# Redesigning an antibody against GcvH

The target is the glycine cleavage system protein GcvH from Candidatus Legionella polyplacis.

Target sequence: MKKNYQLRFTDTHEWIETNNSKEIYKIGITNYAQKTLGDLIFINFSIKKYQTIKTKDIIAIIESIKAASDIYSPINGTVIEINKNVEHDPSIINHDPYDAGWLVKIKPTNINDIKNLLDQNQYEKLLNS

Starting antibody Fv, with heavy (HC) and light (LC) chains each numbered sequentially: VH: EVQLLESGGDLIQPGGSLRLSCAASGVTLSKYSFSWVRQAPGKGLEWVSIIAGSGATNYADSVKGRFTISRDNSKNTLYLQMHSLRAEDTAVYYCARFDILRGSAVWGKGTTVTVSS VL: DIVMTQSPSFLSASVGDRVTITCRASQGIILVLAWYQQKPGKAPKLLIQAASTLHSGVPSRFSGSGSGTEFTLTISSLQPEDFATYYCQQSDDLPFTFGQGTKVEIK

Co-folded model of the target and the binder:
Amino acid sequence: MKKNYQLRFTDTHEWIETNNSKEIYKIGITNYAQKTLGDLIFINFSIKKYQTIKTKDIIAIIESIKAASDIYSPINGTVIEINKNVEHDPSIINHDPYDAGWLVKIKPTNINDIKNLLDQNQYEKLLNS
Amino acid sequence: EVQLLESGGDLIQPGGSLRLSCAASGVTLSKYSFSWVRQAPGKGLEWVSIIAGSGATNYADSVKGRFTISRDNSKNTLYLQMHSLRAEDTAVYYCARFDILRGSAVWGKGTTVTVSS
Amino acid sequence: DIVMTQSPSFLSASVGDRVTITCRASQGIILVLAWYQQKPGKAPKLLIQAASTLHSGVPSRFSGSGSGTEFTLTISSLQPEDFATYYCQQSDDLPFTFGQGTKVEIK
């Protein structure tokens, strides 16, 4: 797993970028999530550009041959962009879950809500519990 | 609430064919992976087949070439077409949705297939 | 195929007993291991996911542990409703495979 102090995590295995120099943050799934799901073959985004979404709203359903899972928003915000490269080729998520494998860009309603999410150490502790 | 209801189990002779159905409610079949799992009398559970939301399929070696999993999205119904049935195919057949990331599992009630002369 | 082997296949126990069931994978490192409870005439019920995570609504007397190729289901104080057959299942590779089952009966 790539260690990145700019990331915050959910207990449902999503990440969000913590870089406060931008108004727009990326959301994706963790390395644990993509390994657990296996080789990804399909993603169906449940949201559209400029939609307002809330914490725990479903943003996508992601699928491998063996499993499908709902992917949840970590925070409240407005959808700015959906990753068309991942939509075309979901295997990007398997190869690069924390960079090229981002799913959605969001403008948070309240950036302070990111502080309520798990940091790297807390997330790793969740995985080992 | 997701509910799965199997039907179509019957008594059939070896070499016969049978189609099982699984009606789903509270979930859209085309968005998730669904499996058939069977349990022979007095025995354990055996995974049989899976169909992904995309339509991709996979089968246990014991049924490859004889069984076909499919679905009808307009009826929200999953099927298992069985051909060349053998005595060892005698089992209760369940349809199931596994979500390993969220830890949920939904099973139908099962439908019984008996293959005997 | 990954073969899941449970031990014991049969276990006789009294209410209040601590019960331990083990599950061993024939190969690989298993990330996605589940434990199910099944009562006669009923579909299996999920107890434990990801080796150790208790499924919602399952009593805290159930716990799971283990990693790699060895896994354990523990019932800390057996209750009358716990007399059932228990299965482990791996979901790491197709075909998904189940252990042969452990029947827990009243002594």

All structures and binding outcomes here are computed, not measured.

## HC Ile100Pro and LC Phe96Met

Problem: Can proline in place of HC Ile100, with methionine in place of LC Phe96, out-bind the starting design?

Solution: Yes, in the prediction, and this candidate becomes the baseline. Proline keeps target Ala67 but gives up Thr36, methionine only grazes target Lys66, and HC Arg102 gains target Thr12. Proline may stiffen the HC CDR3 loop, though neither change is tested alone.

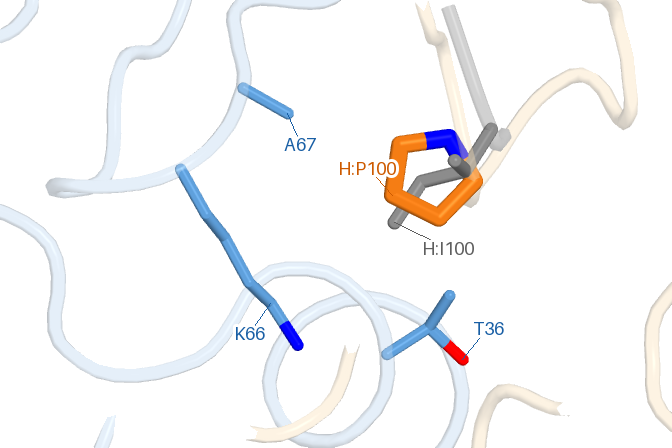
HC Ile100Pro near target Thr36, Lys66 and Ala67, with the old side chain gray, the new orange and the target blue. Here and below, any dashes link polar atoms that lie close in one sampled model; a bond that most other predictions lack is treated as absent in the text.

## LC Ser91Asp

Problem: What verdict would you give aspartate in place of LC Ser91?

Solution: Neutral; predicted binding is about flat, so serine stays. Both residues form a backbone hydrogen bond with target Lys66, which may explain why the added charge matters little. Nearby, LC Leu31 gains target Tyr32 and Thr36, while LC Val32 loses Thr36.

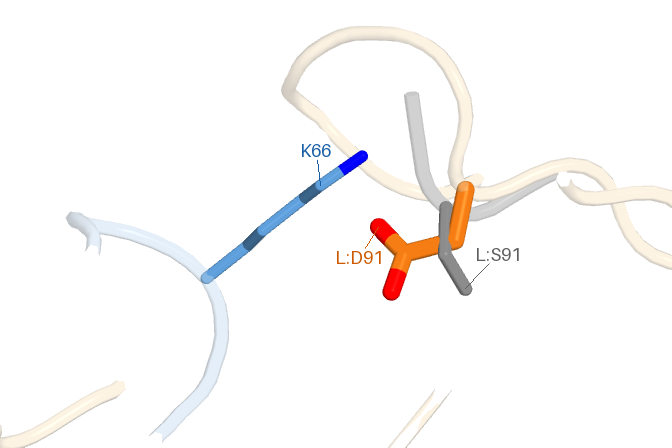
LC Ser91Asp beside target Lys66.

## HC Leu101Gly

Problem: Would glycine in place of HC Leu101 compromise the antibody's hold?

Solution: Yes, severely in the prediction. Leucine nestles against target His13, Ala33, Thr36, Leu37 and Ser69, whereas the glycine candidate cannot be placed reliably. Removing the side chain probably empties a largely hydrophobic pocket and loosens the loop.

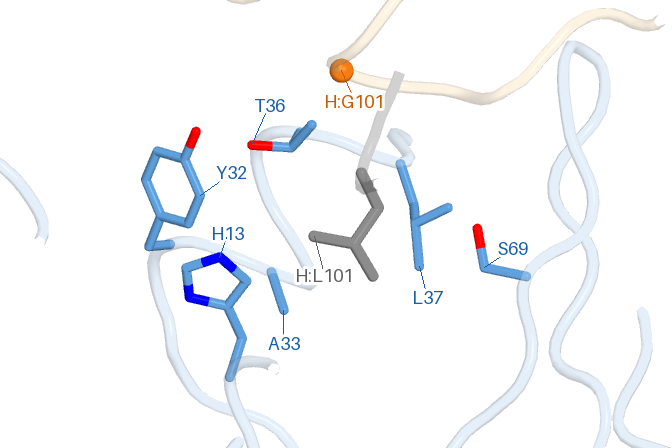
HC Leu101Gly, laid onto the earlier pose, among target His13, Tyr32, Ala33, Thr36, Leu37 and Ser69.

## HC Tyr32Val and HC Ser54Arg

Problem: Is there any binding penalty from valine in place of HC Tyr32 and arginine in place of HC Ser54?

Solution: Yes, a large predicted one, with no dependable pose. Tyrosine lies against target Ile61, Ala68 and Asp70 and hydrogen-bonds to Asp70; serine touches target Phe42 and hydrogen-bonds to Glu63. Valine lacks tyrosine's reach and hydroxyl, and arginine may crowd serine's spot. Either could be responsible.

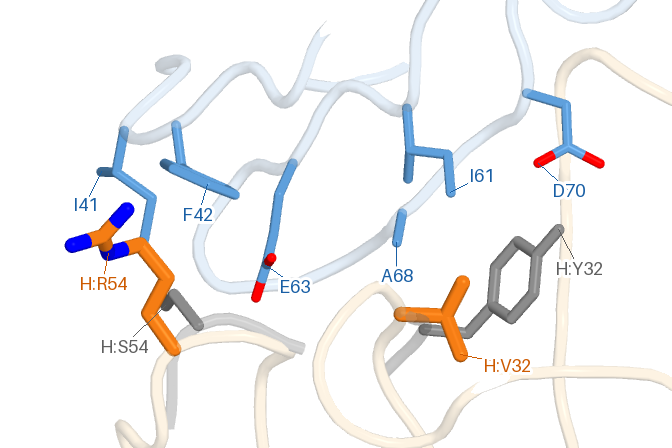
HC Tyr32Val and Ser54Arg near target Phe42, Ile61, Glu63, Ala68 and Asp70.

## HC Pro100Ile and LC Asp92Val

Problem: Can isoleucine in place of HC Pro100, with valine in place of LC Asp92, out-bind the baseline?

Solution: No, it is predicted to fall far short, and its placement is uncertain. In the baseline, proline touches target Ala67 and aspartate makes a backbone hydrogen bond with target Lys66. The starting design accommodates isoleucine, so suspicion leans toward valine, without proof.

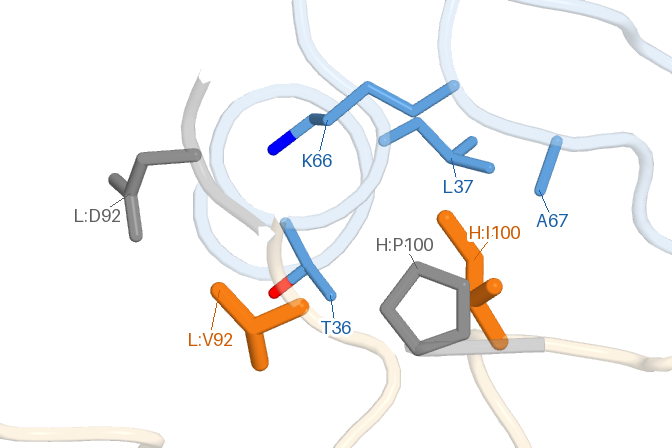
HC Pro100Ile and LC Asp92Val near target Thr36, Leu37, Lys66 and Ala67.

## HC Tyr32Asn and LC Leu94Pro

Problem: How would you judge asparagine in place of HC Tyr32 and proline in place of LC Leu94?

Solution: Very unfavourably; predicted binding plunges and no clear pose emerges. Asparagine can hydrogen-bond but has no ring to cover target Ile61 and Ala68. Proline may bend the loop where leucine meets target Ile65 and Lys66. The effects cannot be separated.

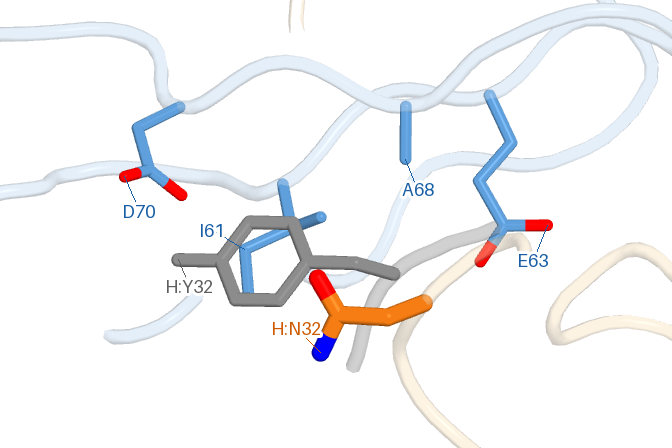
HC Tyr32Asn near target Ile61, Glu63, Ala68 and Asp70.

## HC Tyr32Ile and LC Leu31Val

Problem: Would isoleucine in place of HC Tyr32 and valine in place of LC Leu31 weaken the hold?

Solution: Yes, the modelled hold is far weaker, with no trustworthy arrangement. Isoleucine is hydrophobic but cannot supply tyrosine's hydrogen bond to target Asp70. Valine shortens the side chain resting on target Lys35, which may also contribute.

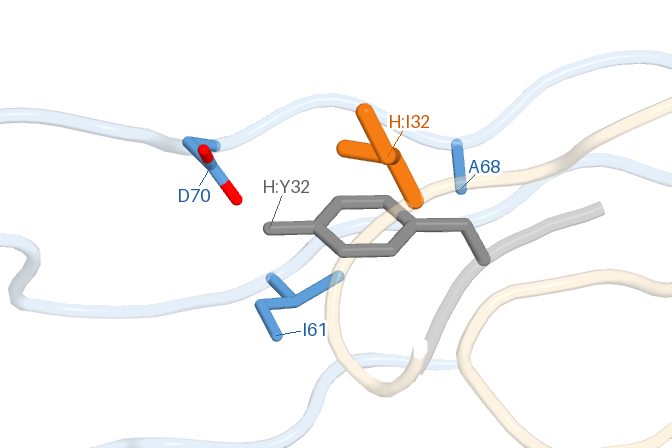
HC Tyr32Ile near target Ile61, Ala68 and Asp70.

## LC Asp92Trp

Problem: Does tryptophan in place of LC Asp92 carry a binding penalty?

Solution: Yes, a plain predicted penalty. Tryptophan keeps the backbone bond with target Lys66 and adds packing on Lys35 and Thr36, while HC Ser33 gains a hydrogen bond to target Ala68's backbone. However, LC Leu31 loses Lys35. Giving up a negative charge near these lysines may outweigh the new contacts.

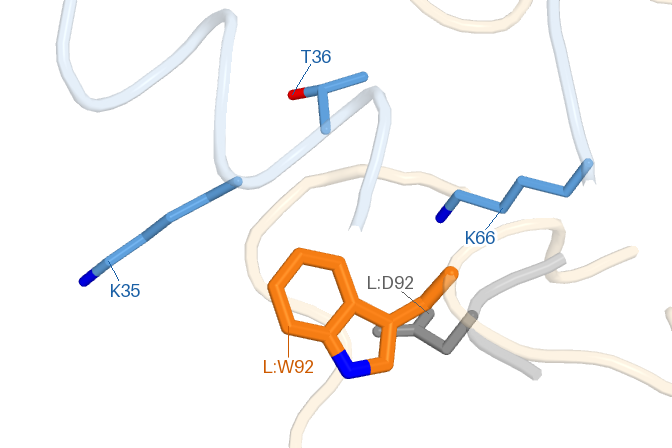
LC Asp92Trp near target Lys35, Thr36 and Lys66.

## HC Tyr32Trp and LC Leu94Val

Problem: Can tryptophan in place of HC Tyr32, with valine in place of LC Leu94, beat the baseline?

Solution: No, predicted binding is far weaker. Tryptophan touches target Ala68, Ser69 and Asp70 but loses Ile61 and the Asp70 hydrogen bond. Valine keeps target Lys66 but loses Ile65. An aromatic ring alone may not suffice at HC 32, although valine could share the blame.

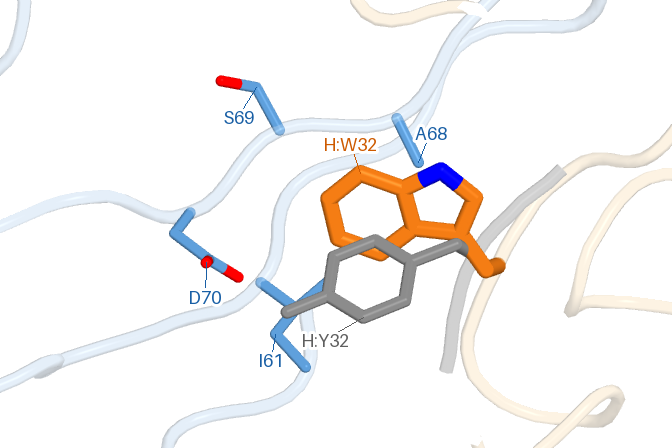
HC Tyr32Trp near target Ile61, Ala68, Ser69 and Asp70.

## HC Ala52Asn and HC Leu101Pro

Problem: What is your verdict on asparagine in place of HC Ala52 and proline in place of HC Leu101?

Solution: Strongly unfavourable in the prediction, with the pose unresolved. Alanine sits against target Glu63, where asparagine needs more room. Proline, like glycine, probably cannot fill leucine's pocket around target Ala33 and Leu37, but this pair does not isolate that effect.

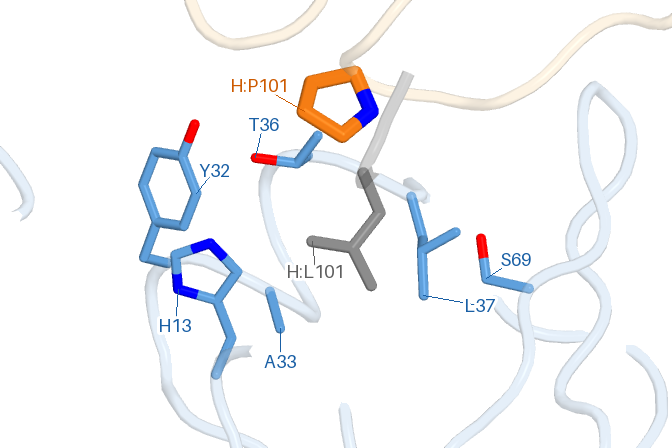
HC Leu101Pro, laid onto the earlier pose, among target His13, Tyr32, Ala33, Thr36, Leu37 and Ser69.

## LC Val32Ser and LC Asp92Trp

Problem: Would serine in place of LC Val32 and tryptophan in place of LC Asp92 compromise the hold?

Solution: Yes, greatly in the model. Valine rests on target Thr36, whereas serine only brushes it and target Tyr32. Tryptophan touches Thr36, but the backbone bonds from LC 91 and 92 to target Lys66 vanish. HC Ala52 also loses target Glu63, and LC Leu31 loses target Lys35. Tryptophan alone costs less, suggesting that valine helps seat the light chain.

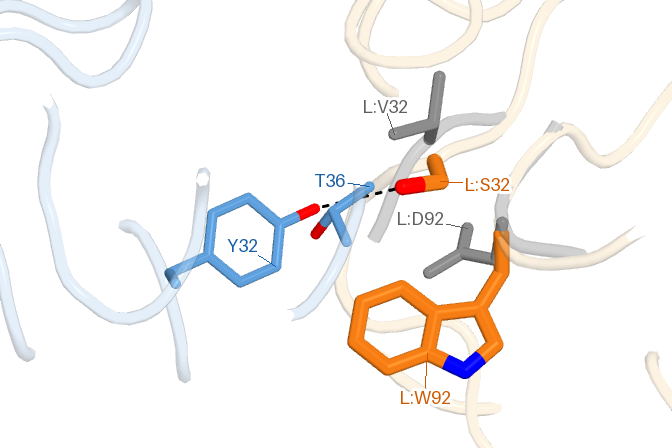
LC Val32Ser and Asp92Trp near target Tyr32 and Thr36, with the old binder laid onto the new pose.

## HC Ile50Trp

Problem: Is there any penalty for tryptophan in place of HC Ile50?

Solution: Yes, a heavy predicted one, and the candidate has no convincing pose. Isoleucine lies against target Lys66, which LC CDR3 also surrounds. The much larger ring probably crowds the space this lysine needs.

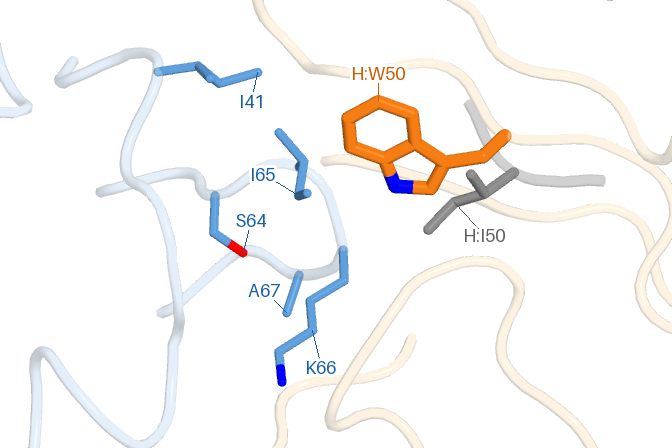
HC Ile50Trp near target Ile41, Ser64, Ile65, Lys66 and Ala67.

## HC Arg102His

Problem: Can histidine in place of HC Arg102 out-bind the baseline?

Solution: Yes, it is predicted to, and it becomes the baseline. Arginine forms a salt bridge with target Glu14, hydrogen-bonds to the backbones of Thr12 and Asp70, and touches Thr12 and Tyr72. Histidine simply leans on Thr12 and Asp70. These contacts do not explain the gain; perhaps a compact ring costs less to immobilise and bury than a long, charged chain.

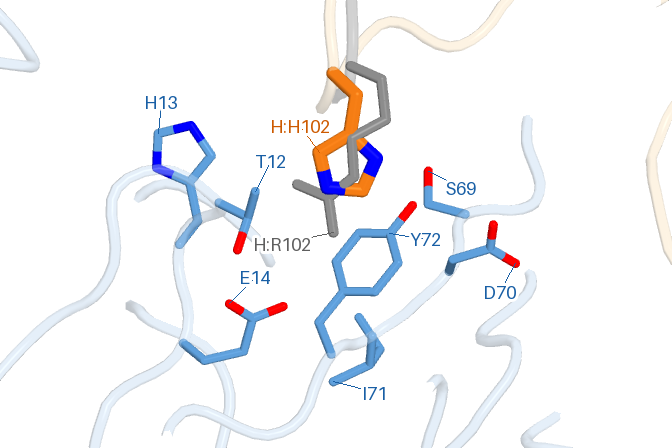
HC Arg102His near target Thr12, Glu14, Asp70 and Tyr72.

## LC Asp92Lys

Problem: What verdict would you give lysine in place of LC Asp92?

Solution: Very unfavourable; predicted binding drops sharply. The backbone bond with target Lys66 survives and HC Asp99 gains target Ser69, but LC Leu31 loses target Lys35. Reversing the charge near the target's lysines plausibly causes repulsion, which fits the milder loss with neutral tryptophan.

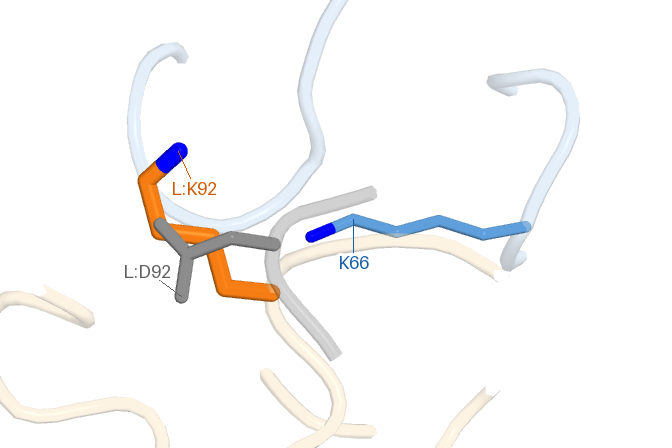
LC Asp92Lys beside target Lys66.

## LC Ser91Trp and LC Met96Phe

Problem: Would tryptophan in place of LC Ser91 and phenylalanine in place of LC Met96 compromise the hold?

Solution: Unlikely; the modelled hold tightens, and both changes are kept. Tryptophan preserves the backbone bond with target Lys66, and phenylalanine restores the packing on it that methionine hardly offers. HC His102 gains a hydrogen bond to target Asp70's backbone, while HC Leu101 loses target Thr36 and LC Leu94 loses target Ile65. Aromatic rings may enclose the lysine better, but neither change can claim the credit alone.

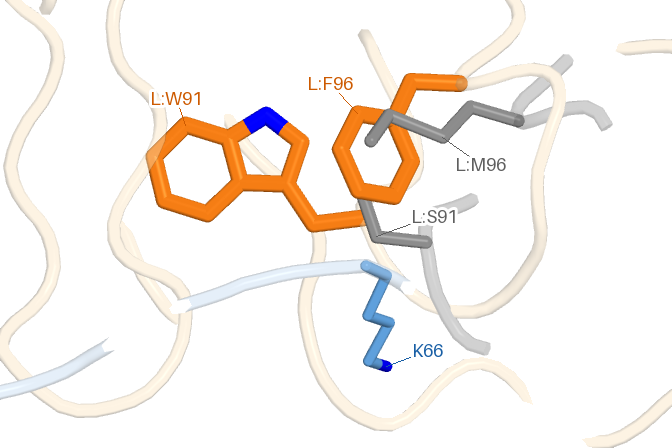
LC Ser91Trp and Met96Phe beside target Lys66.

## The resulting design

This last candidate is the best overall, with a confidently modelled interface and predicted binding far above the start. It carries HC Pro100, HC His102 and LC Trp91, with LC 96 back to phenylalanine.

Final sequence: VH: EVQLLESGGDLIQPGGSLRLSCAASGVTLSKYSFSWVRQAPGKGLEWVSIIAGSGATNYADSVKGRFTISRDNSKNTLYLQMHSLRAEDTAVYYCARFDPLHGSAVWGKGTTVTVSS VL: DIVMTQSPSFLSASVGDRVTITCRASQGIILVLAWYQQKPGKAPKLLIQAASTLHSGVPSRFSGSGSGTEFTLTISSLQPEDFATYYCQQWDDLPFTFGQGTKVEIK

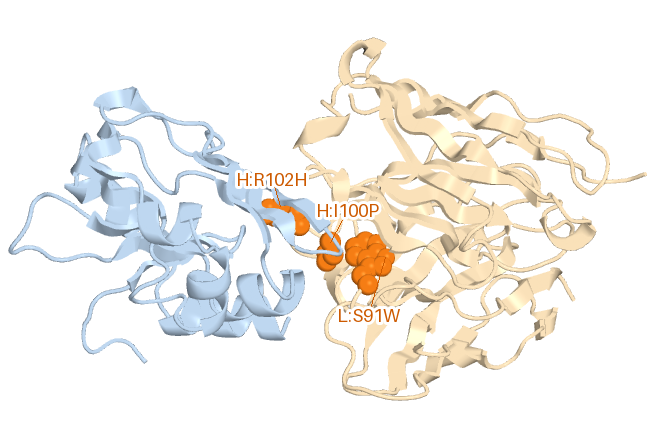
The final complex, with the target pale blue, the binder pale orange and side chains differing from the start as orange spheres.

## What GcvH wants from a binder

The predictions favour leucine at HC 101 against target His13, Ala33, Leu37 and Ser69, flanked by proline at HC 100 and histidine at HC 102. They also favour tyrosine at HC 32, covering target Ile61 and Ala68 and hydrogen-bonding to Asp70, though its replacements all come paired with other changes.

Around target Lys66, they favour isoleucine at HC 50, aspartate at LC 92, leucine at LC 94, and tryptophan with phenylalanine at LC 91 and 96. The best design also keeps small residues at HC 52 and 54 beside target Glu63, and hydrophobic ones at LC 31 and 32.

The predictions argue against shrinking HC 101, putting a bulky ring at HC 50, or replacing the negative charge at LC 92, especially with a positive one.